# Fitting a minibinder around a viral tryptophan

A tryptophan sits on a helix of the DUF1868 domain-containing protein from Marseilleviridae, with glutamates and a lysine as neighbours. Our starting design, a 63-residue minibinder, lays its beta strands across this patch.

Target sequence: MMKISQDGIYQPFYGVTVLSKNLDKETFLIEEEIWKSSLSSAFSPLPFESYHMTVFDLVVPENSQTKEKFGNFLSQNRVLLNKIAQECQKEREFVARLKRIYWTKGTLGIELEPCFDRRIRERISKRAGIKDNLGYTFHMTLAYRYKDRVLSEQEIESLKKVIRRVFPSGFAKFERPKLHMFESMREFICCE

Starting binder: MILVDSDGKEWHLAYLRAVYRPETKKGVVYLRFVNGDDVKNFVLRMPRKEARELARAVRRASR

Predicted starting complex, target first:
Amino acid sequence: MMKISQDGIYQPFYGVTVLSKNLDKETFLIEEEIWKSSLSSAFSPLPFESYHMTVFDLVVPENSQTKEKFGNFLSQNRVLLNKIAQECQKEREFVARLKRIYWTKGTLGIELEPCFDRRIRERISKRAGIKDNLGYTFHMTLAYRYKDRVLSEQEIESLKKVIRRVFPSGFAKFERPKLHMFESMREFICCE
Amino acid sequence: MILVDSDGKEWHLAYLRAVYRPETKKGVVYLRFVNGDDVKNFVLRMPRKEARELARAVRRASR
Repeated sequence: MMKISQDGIYQPFYGVTVLSKNLDKETFLIEEEIWKSSLSSAFSPLPFESYHMTVFDLVVPENSQTKEKFGNFLSQNRVLLNKIAQECQKEREFVARLKRIYWTKGTLGIELEPCFDRRIRERISKRAGIKDNLGYTFHMTLAYRYKDRVLSEQEIESLKKVIRRVFPSGFAKFERPKLHMFESMREFICCE
Repeated sequence: MILVDSDGKEWHLAYLRAVYRPETKKGVVYLRFVNGDDVKNFVLRMPRKEARELARAVRRASR
């Protein structure tokens, strides 16, 4: 199962997650900057509308990676997913401090330090029977990598400037956590 | 869609995303063209009037 092709095209990839959508108004500038810079030769920018912080990764059902099988998975787990959504309804919108821009073999993103009560992760972990990774690093993914080339620090300087413009306080705003489903990394659909 | 450059090389459209930003009153189209392992990315910025004119021209050409 691949999230992105070698040509930088996002592929069908089905799952459920708990995430908070970004609420900042000028994030389209970030997507555009990646597209027009040398970064786009290695990364495929996500639509700015999809920018979010994952609160708790739930499930990517390997045996349900067709639209029909994923629909069956959702139906079979409806009660559990509703319980998780109920936990999310107890939460509030929040801000997160932007720590640094980073890139890996897989992604380009911003490391975040959210101002919220992390015990929501424990509650979801208990409901879902999924281990809570206590070392989880919160982040906002801006793009997935499709070419394995070395980046220079100079290549991200223009992106840093745009990020400072979009987030002049050094904080990003996020909706309260909500259950989402997805059929690719480009779009997350609220289940509420 | 195929883009043919001045050397005759054919580039296949792999990705297209069009966005209108009411805040700036501008249209932006992101395009990715590929030939084998080679990639060319483009950002087209245009005022709303020009975006509409391009859409009409492309529509006429596709009849």

All the structures and binding effects below are predicted by computer, and none has been measured in a lab. Edits always refer to the binder. Each mutant is built from, and compared with, the parent sequence, meaning the best design up to that point.

## 1. p.Arg21His and p.Arg45Glu

Binder Arg21, in a loop, rests on target Phe28. Binder Arg45, on strand 4, forms a salt bridge with target Glu32 but lies near the target's positive Lys36.

The mutant gives a predicted gain, and both edits are kept. His21 still meets Phe28, while Glu45 pairs with Lys36 and now has Glu32 as its like-charged neighbour. Lys36 may be the better partner, though either edit could be responsible.

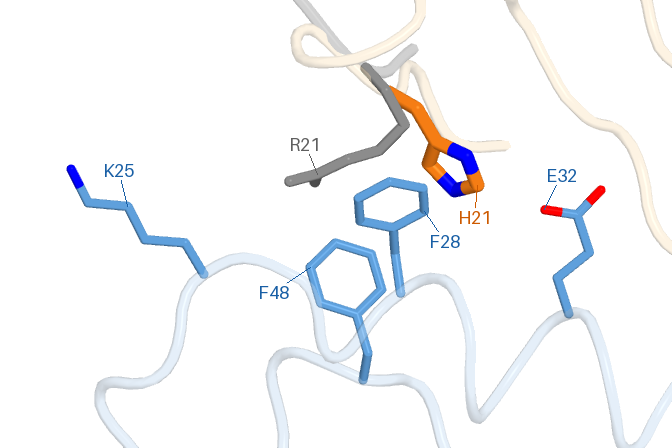
The p.Arg21His edit, with the old side chain gray, the new one orange, and target residues including Phe28 and Glu32 blue. Only one of the repeated predictions is pictured each time, with dashes for its possible hydrogen bonds; the discussion ignores those that don't recur across predictions.

## 2. p.Tyr30Met and p.Asn41His

On strand 3, binder Tyr30 lies against target Glu31, Glu32 and Trp35. On strand 4, binder Asn41 touches that tryptophan and hydrogen-bonds to target Ser40.

A large predicted loss follows. The binder cannot be placed reliably, perhaps because methionine lacks the flat ring or histidine cannot copy the amide's hydrogen bonds.

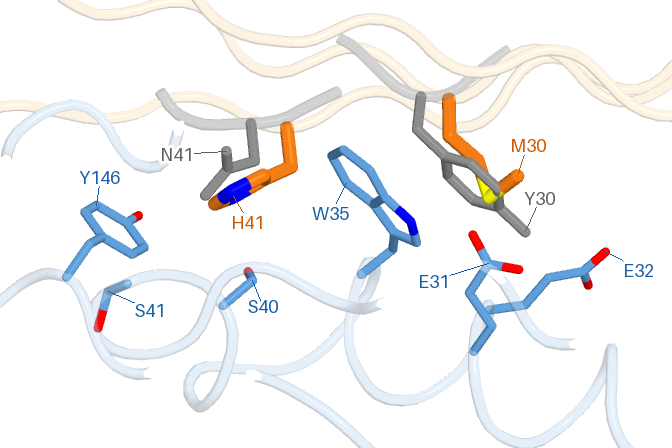
Edits p.Asn41His and p.Tyr30Met near target Glu32, Trp35 and Ser40.

## 3. p.Arg17Pro, p.Tyr30Asn and p.Val43Asp

Binder Arg17, on strand 2, forms salt bridges with target Glu31 and Glu49. Binder Tyr30 and Val43 both touch target Trp35.

The predicted loss is large, with no dependable arrangement of the complex. Each edit is suspect: proline disrupts strands, and asparagine and aspartate make poor cover for a tryptophan.

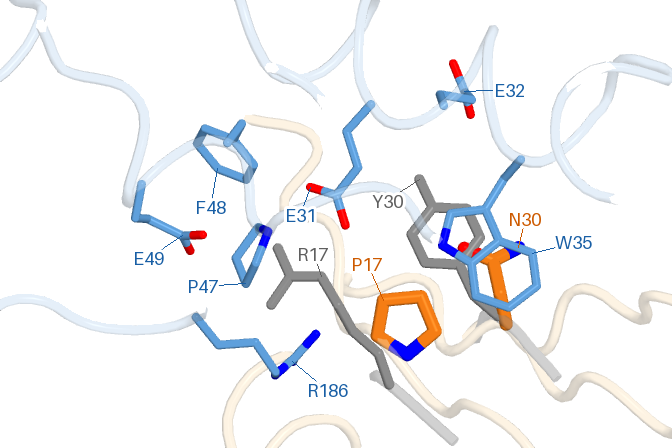
Edits p.Arg17Pro and p.Tyr30Asn with target Glu31, Trp35 and Glu49.

## 4. p.Leu31Gln and p.Val43Asp

Binder Leu31, on strand 3, only grazes target Trp35, whereas binder Val43, on strand 4, sits against target Trp35 and Lys36.

This mutant suffers a large predicted loss, and its position on the target is uncertain. Making these hydrophobic residues polar could disturb the interface, the binder's fold, or both.

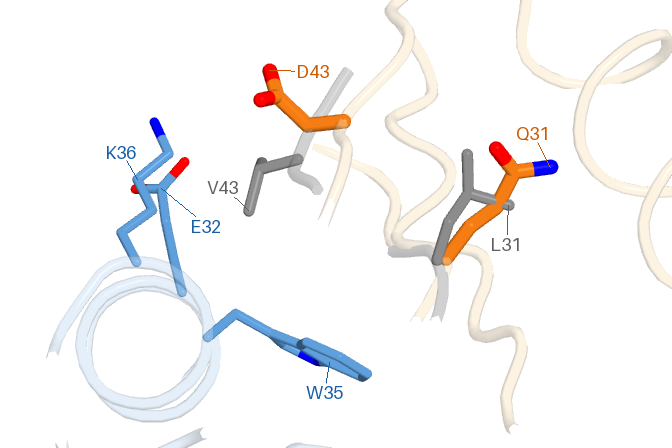
Edits p.Val43Asp and p.Leu31Gln beside target Trp35 and Lys36.

## 5. p.Tyr15Phe, p.Glu23Gly and p.Val29Ile

On strand 2, binder Tyr15 contacts target Ile9, Trp35 and Arg186, hydrogen-bonding to the last. The binder's loop residue Glu23 touches target Phe28, while its Val29 has no lasting target contact.

The result is a predicted gain, and all three edits join the parent sequence. Phe15 retains the packing without the hydrogen bond, so the ring seems to matter more than the hydroxyl. Gly23 nearly lets go of Phe28, and binder His21 now reaches target Glu32. No single edit can take the credit.

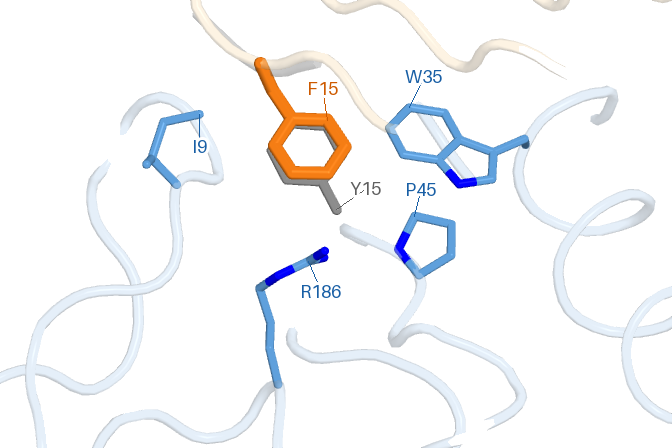
The p.Tyr15Phe edit among target Ile9, Trp35 and Arg186.

## 6. p.Ala14Ser, p.His21Arg and p.Tyr30Phe

Binder Ala14, on strand 2, touches target Ile9. Binder His21 meets target Phe28 and Glu32, and binder Tyr30 spans target Glu31, Glu32 and Trp35.

Together the edits cause a large predicted loss. Without a trustworthy model of the complex, contacts cannot explain why.

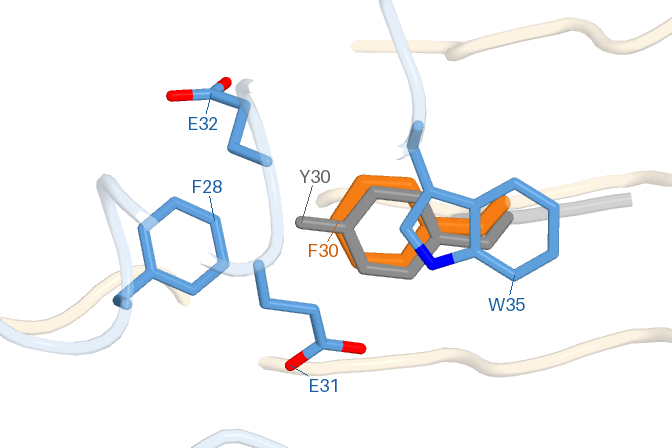
The p.Tyr30Phe edit facing target Glu31, Glu32 and Trp35.

## 7. p.Phe15Tyr, p.His21Arg and p.Tyr30Phe

Binder Phe15 and Tyr30 both contact target Trp35, while binder His21 lies against target Phe28 and Glu32.

The mutant shows a large predicted loss. Tyr15 regains its hydrogen bond to target Arg186, and Phe30 adds contact with Phe28. Arg21 pairs with Glu32 but approaches target Lys36, whose salt bridge to binder Glu45 disappears. That disturbance, or the missing hydroxyl at position 30, may outweigh the added packing.

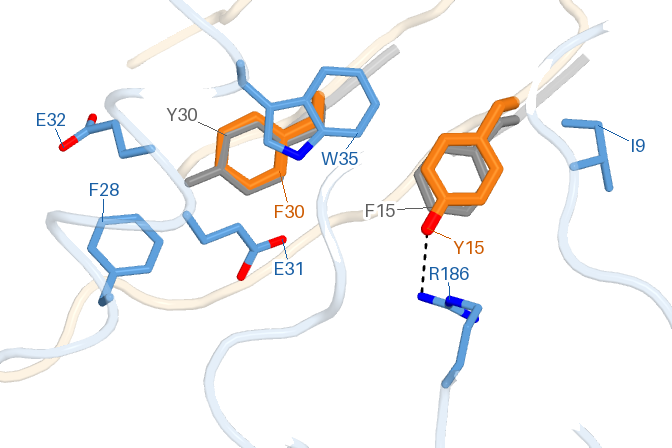
Edits p.Tyr30Phe and p.Phe15Tyr with target Phe28, Trp35 and Arg186.

## 8. p.Ala14Val and p.Val43Met

Binder Ala14 contacts target Ile9, and binder Val43 contacts target Trp35 and Lys36.

Enlarging both brings a predicted loss. Val14 still touches Ile9, but Met43 trades Trp35 for target Glu32, and binder Glu45 loses its salt bridge. Compact valine probably fits beside the tryptophan better than a long, flexible chain.

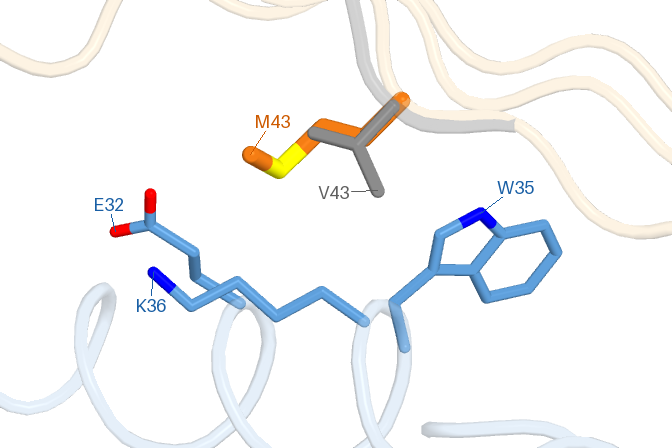
The p.Val43Met edit near target Glu32, Trp35 and Lys36.

## 9. p.His21Arg, p.Tyr30Phe and p.Glu45Thr

Binder His21 and Tyr30 share contact with target Glu32, and binder Glu45 pairs with target Lys36.

The outcome is a predicted loss. Arg21 retains only target Phe28, Phe30 exchanges target Glu31 for Phe28, and Thr45 cannot form a salt bridge. Extra packing around Phe28 apparently fails to compensate.

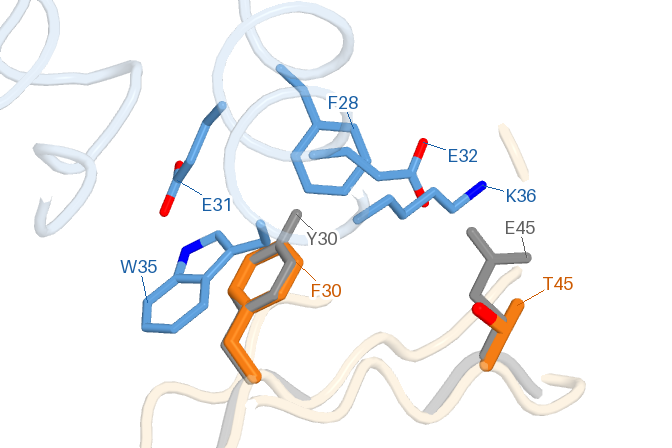
Edits p.Tyr30Phe and p.Glu45Thr with target Phe28, Glu32 and Lys36.

## 10. p.Ala14Leu and p.Tyr20Met

Both positions lie on binder strand 2, where Ala14 touches target Ile9 and Tyr20 makes no consistent target contact.

This pair earns a predicted gain and is carried forward. Leu14 reaches target Asp7 as well as Ile9, plausibly filling space that alanine leaves empty. Met20 stays off the target but might influence the adjoining loop, where binder Pro22 now meets target Phe28 and Phe48.

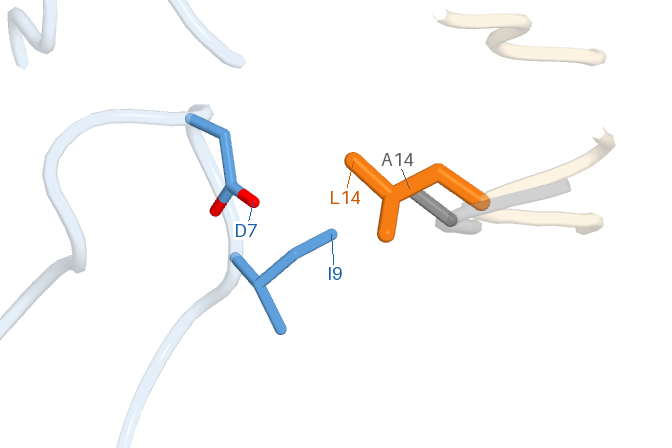
The p.Ala14Leu edit beside target Asp7 and Ile9.

## 11. p.Tyr30Lys and p.Val39Glu

Binder Tyr30 covers target Glu31, Glu32 and Trp35. Binder Val39, on strand 4, just brushes target Tyr146 and Lys147.

A large predicted loss results, leaving the binder's placement unresolved. The new charges look complementary to their target neighbours, but probably cannot replace the ring's packing.

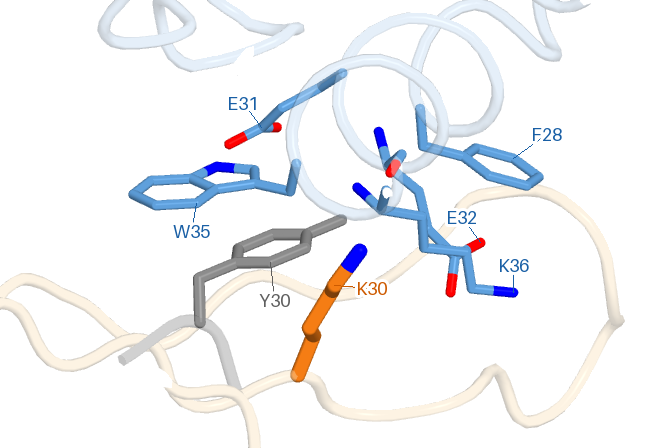
The p.Tyr30Lys edit, overlaid on the parent sequence's pose, near target Glu31, Glu32 and Trp35.

## 12. p.Phe15Tyr, p.His21Asp and p.Tyr30Phe

Binder Phe15 and Tyr30 sit against target Trp35, and binder His21 against target Phe28 and Glu32.

Here the predicted loss is large. Tyr15 and Phe30 make the same contacts as in mutant 7, while Asp21 puts negative charge beside Glu32. Repulsion may contribute, but arginine fares similarly in mutant 7, so losing histidine or making the shared aromatic edits could matter more.

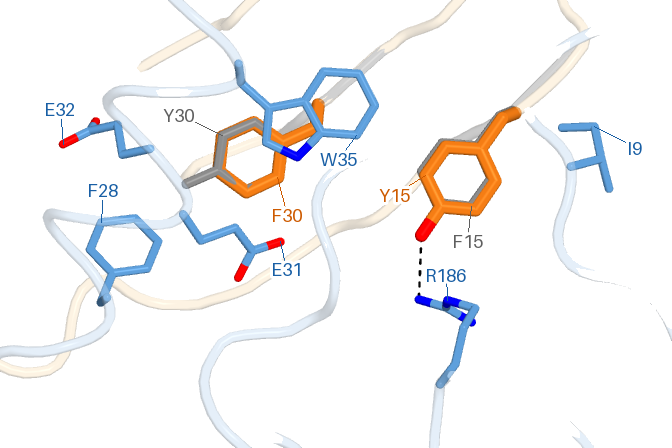
Edits p.Tyr30Phe and p.Phe15Tyr among target Ile9, Glu32 and Trp35.

## 13. p.Lys26Arg and p.Val28Leu

On binder strand 3, Lys26 forms a salt bridge with target Glu32, which binder Val28 only skims.

These conservative edits produce a predicted loss. Arg26 keeps the bridge but comes near target Lys36, Leu28 presses against Glu32, and binder Val19 leaves target Phe48. Repulsion or extra bulk may be shifting the sheet.

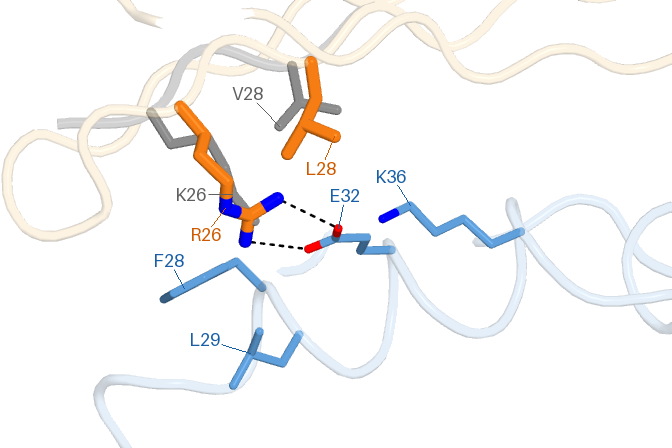
Edits p.Lys26Arg and p.Val28Leu near target Glu32 and Lys36.

## 14. p.Val19Ile, p.Tyr30Pro and p.Glu45Arg

Binder Val19, on strand 2, touches target Phe48. Binder Tyr30 spans target Glu31, Glu32 and Trp35, and binder Glu45 pairs with target Lys36.

The combination gives a large predicted loss. Ile19 picks up both target glutamates, but Pro30 keeps only Trp35, and Arg45 faces Lys36 with a like charge. Strand distortion and repulsion are both plausible causes.

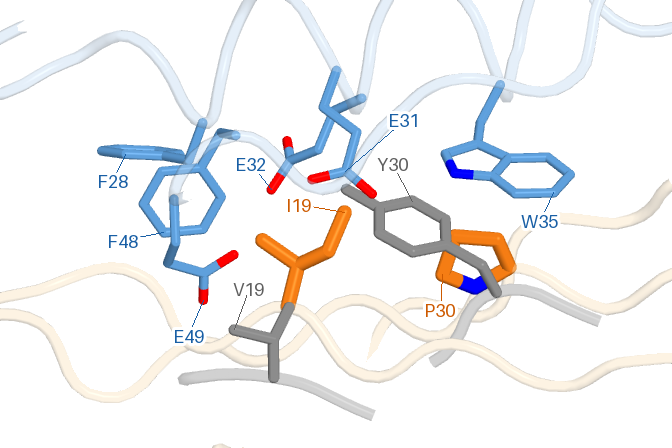
Edits p.Val19Ile and p.Tyr30Pro with target Glu31, Glu32, Trp35 and Phe48.

## 15. p.Arg32Met and p.Asn41Arg

Binder Arg32, on strand 3, hydrogen-bonds to target Ser44 and the backbone of target Gly8 and Ser40, while touching target Trp35 and Tyr146. Binder Asn41 also bonds to Ser40.

Replacing them leads to a large predicted loss. Met32 retains only Trp35. Arg41 still bonds to the Ser40 backbone and adds a bond to Tyr146, seemingly too little to replace the lost network.

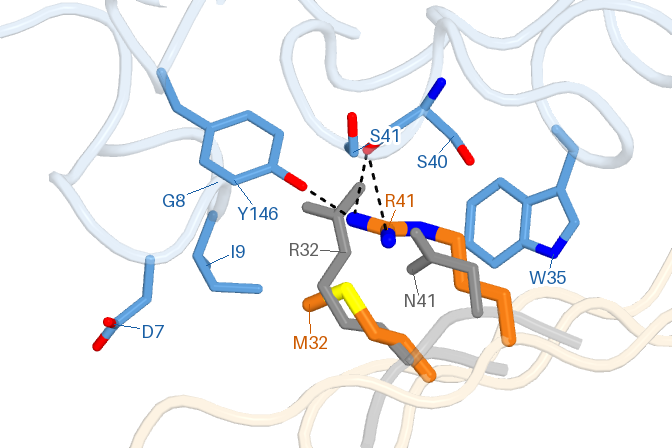
Edits p.Arg32Met and p.Asn41Arg among target Gly8, Trp35, Ser40 and Tyr146.

## 16. p.Leu14Ala and p.His21Arg

Binder Leu14 touches target Asp7 and Ile9, and binder His21 touches target Phe28 and Glu32.

Restoring the starting residues causes a large predicted loss. Ala14 scarcely reaches Ile9. Arg21 pairs with Glu32 but nears target Lys36, and binder Glu45 again loses its bridge. Both reversals probably contribute.

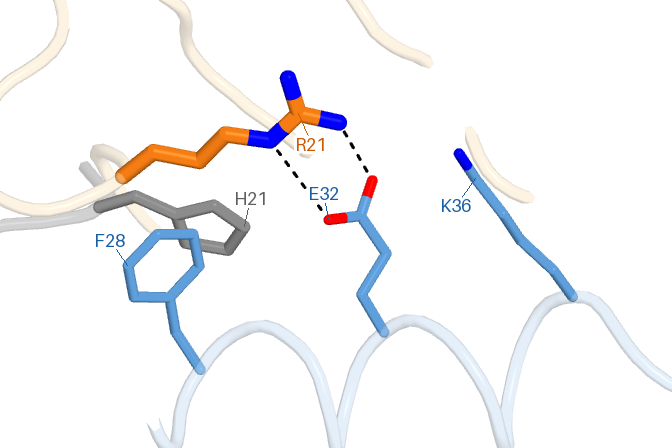
The p.His21Arg edit beside target Phe28, Glu32 and Lys36.

## 17. p.Gly27Ala and p.Asp37Glu

Binder Gly27, on strand 3, has no stable target contact, and the binder's loop residue Asp37 lightly touches target Lys147.

With a predicted gain, this mutant becomes the parent sequence. Glu37 makes a backbone hydrogen bond to Lys147. Ala27 stays clear of the target but may stiffen its strand, so the contacts offer only a partial explanation.

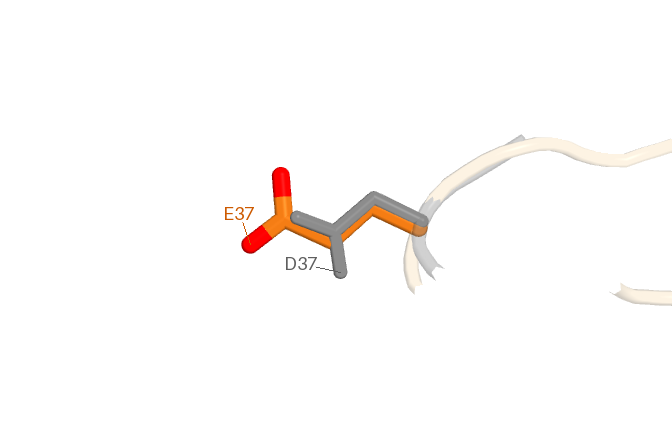
The p.Asp37Glu edit, with no target residue close enough to draw.

## 18. p.Thr24Leu, p.Val28Ser and p.Val43Thr

The binder's loop residue Thr24 rests on target Phe28. Binder Val28 grazes target Glu32, and binder Val43 contacts target Trp35 and Lys36.

The mutant takes a large predicted loss. Leu24 keeps Phe28, but Ser28 loses touch with the target, Thr43 leaves Trp35, and binder His21 and Pro22 shed contacts. Polar replacements for the valines may loosen the sheet's fit.

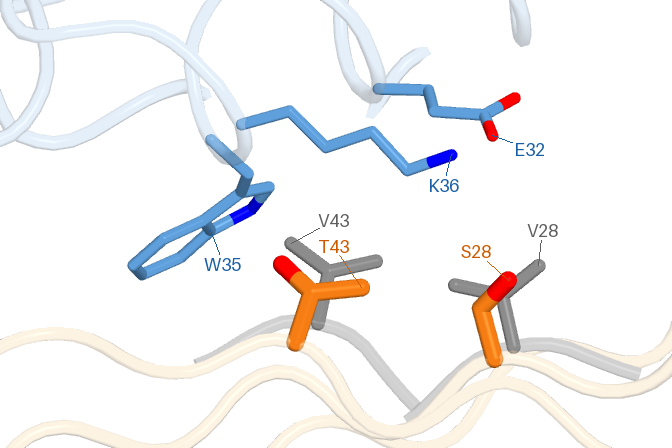
Edits p.Val43Thr and p.Val28Ser near target Glu32, Trp35 and Lys36.

## What this target wants

The best design is mutant 17, which also carries the edits of mutants 1, 5 and 10 and shows a large predicted gain over the start.

Final binder: MILVDSDGKEWHLLFLRAVMHPGTKKAVIYLRFVNGEDVKNFVLEMPRKEARELARAVRRASR

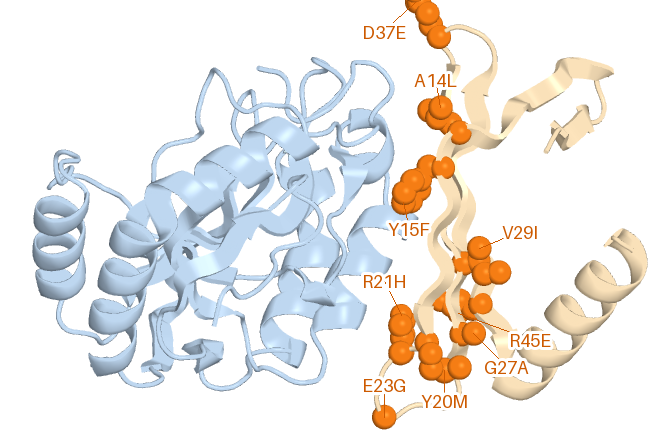
The final complex, with the target pale blue, the binder pale orange, and side chains that differ from the start as orange spheres.

The predictions favor surrounding target Trp35 with an aromatic ring at binder position 15, tyrosine at 30 and compact valine at 43. In the final model, binder Tyr30 also hydrogen-bonds to the backbone of target Glu32, which may explain why even phenylalanine appears only in losing mutants, although that position is never edited alone.

For polar contacts, they favor binder Arg32 and Asn41 bonding around target Ser40, binder Arg17 pairing with target Glu31 and Glu49, and binder Lys26 and Glu45 pairing with target Glu32 and Lys36, respectively. At the edges, they favor binder Leu14 against target Ile9, and binder His21 and Pro22 against target Phe28.

The changes to avoid, by these predictions, are proline in the contacting strands, a polar or longer side chain at binder position 43, and arginine near target Lys36. Added contacts at the rim are not expected to make up for disturbing the residues around the tryptophan.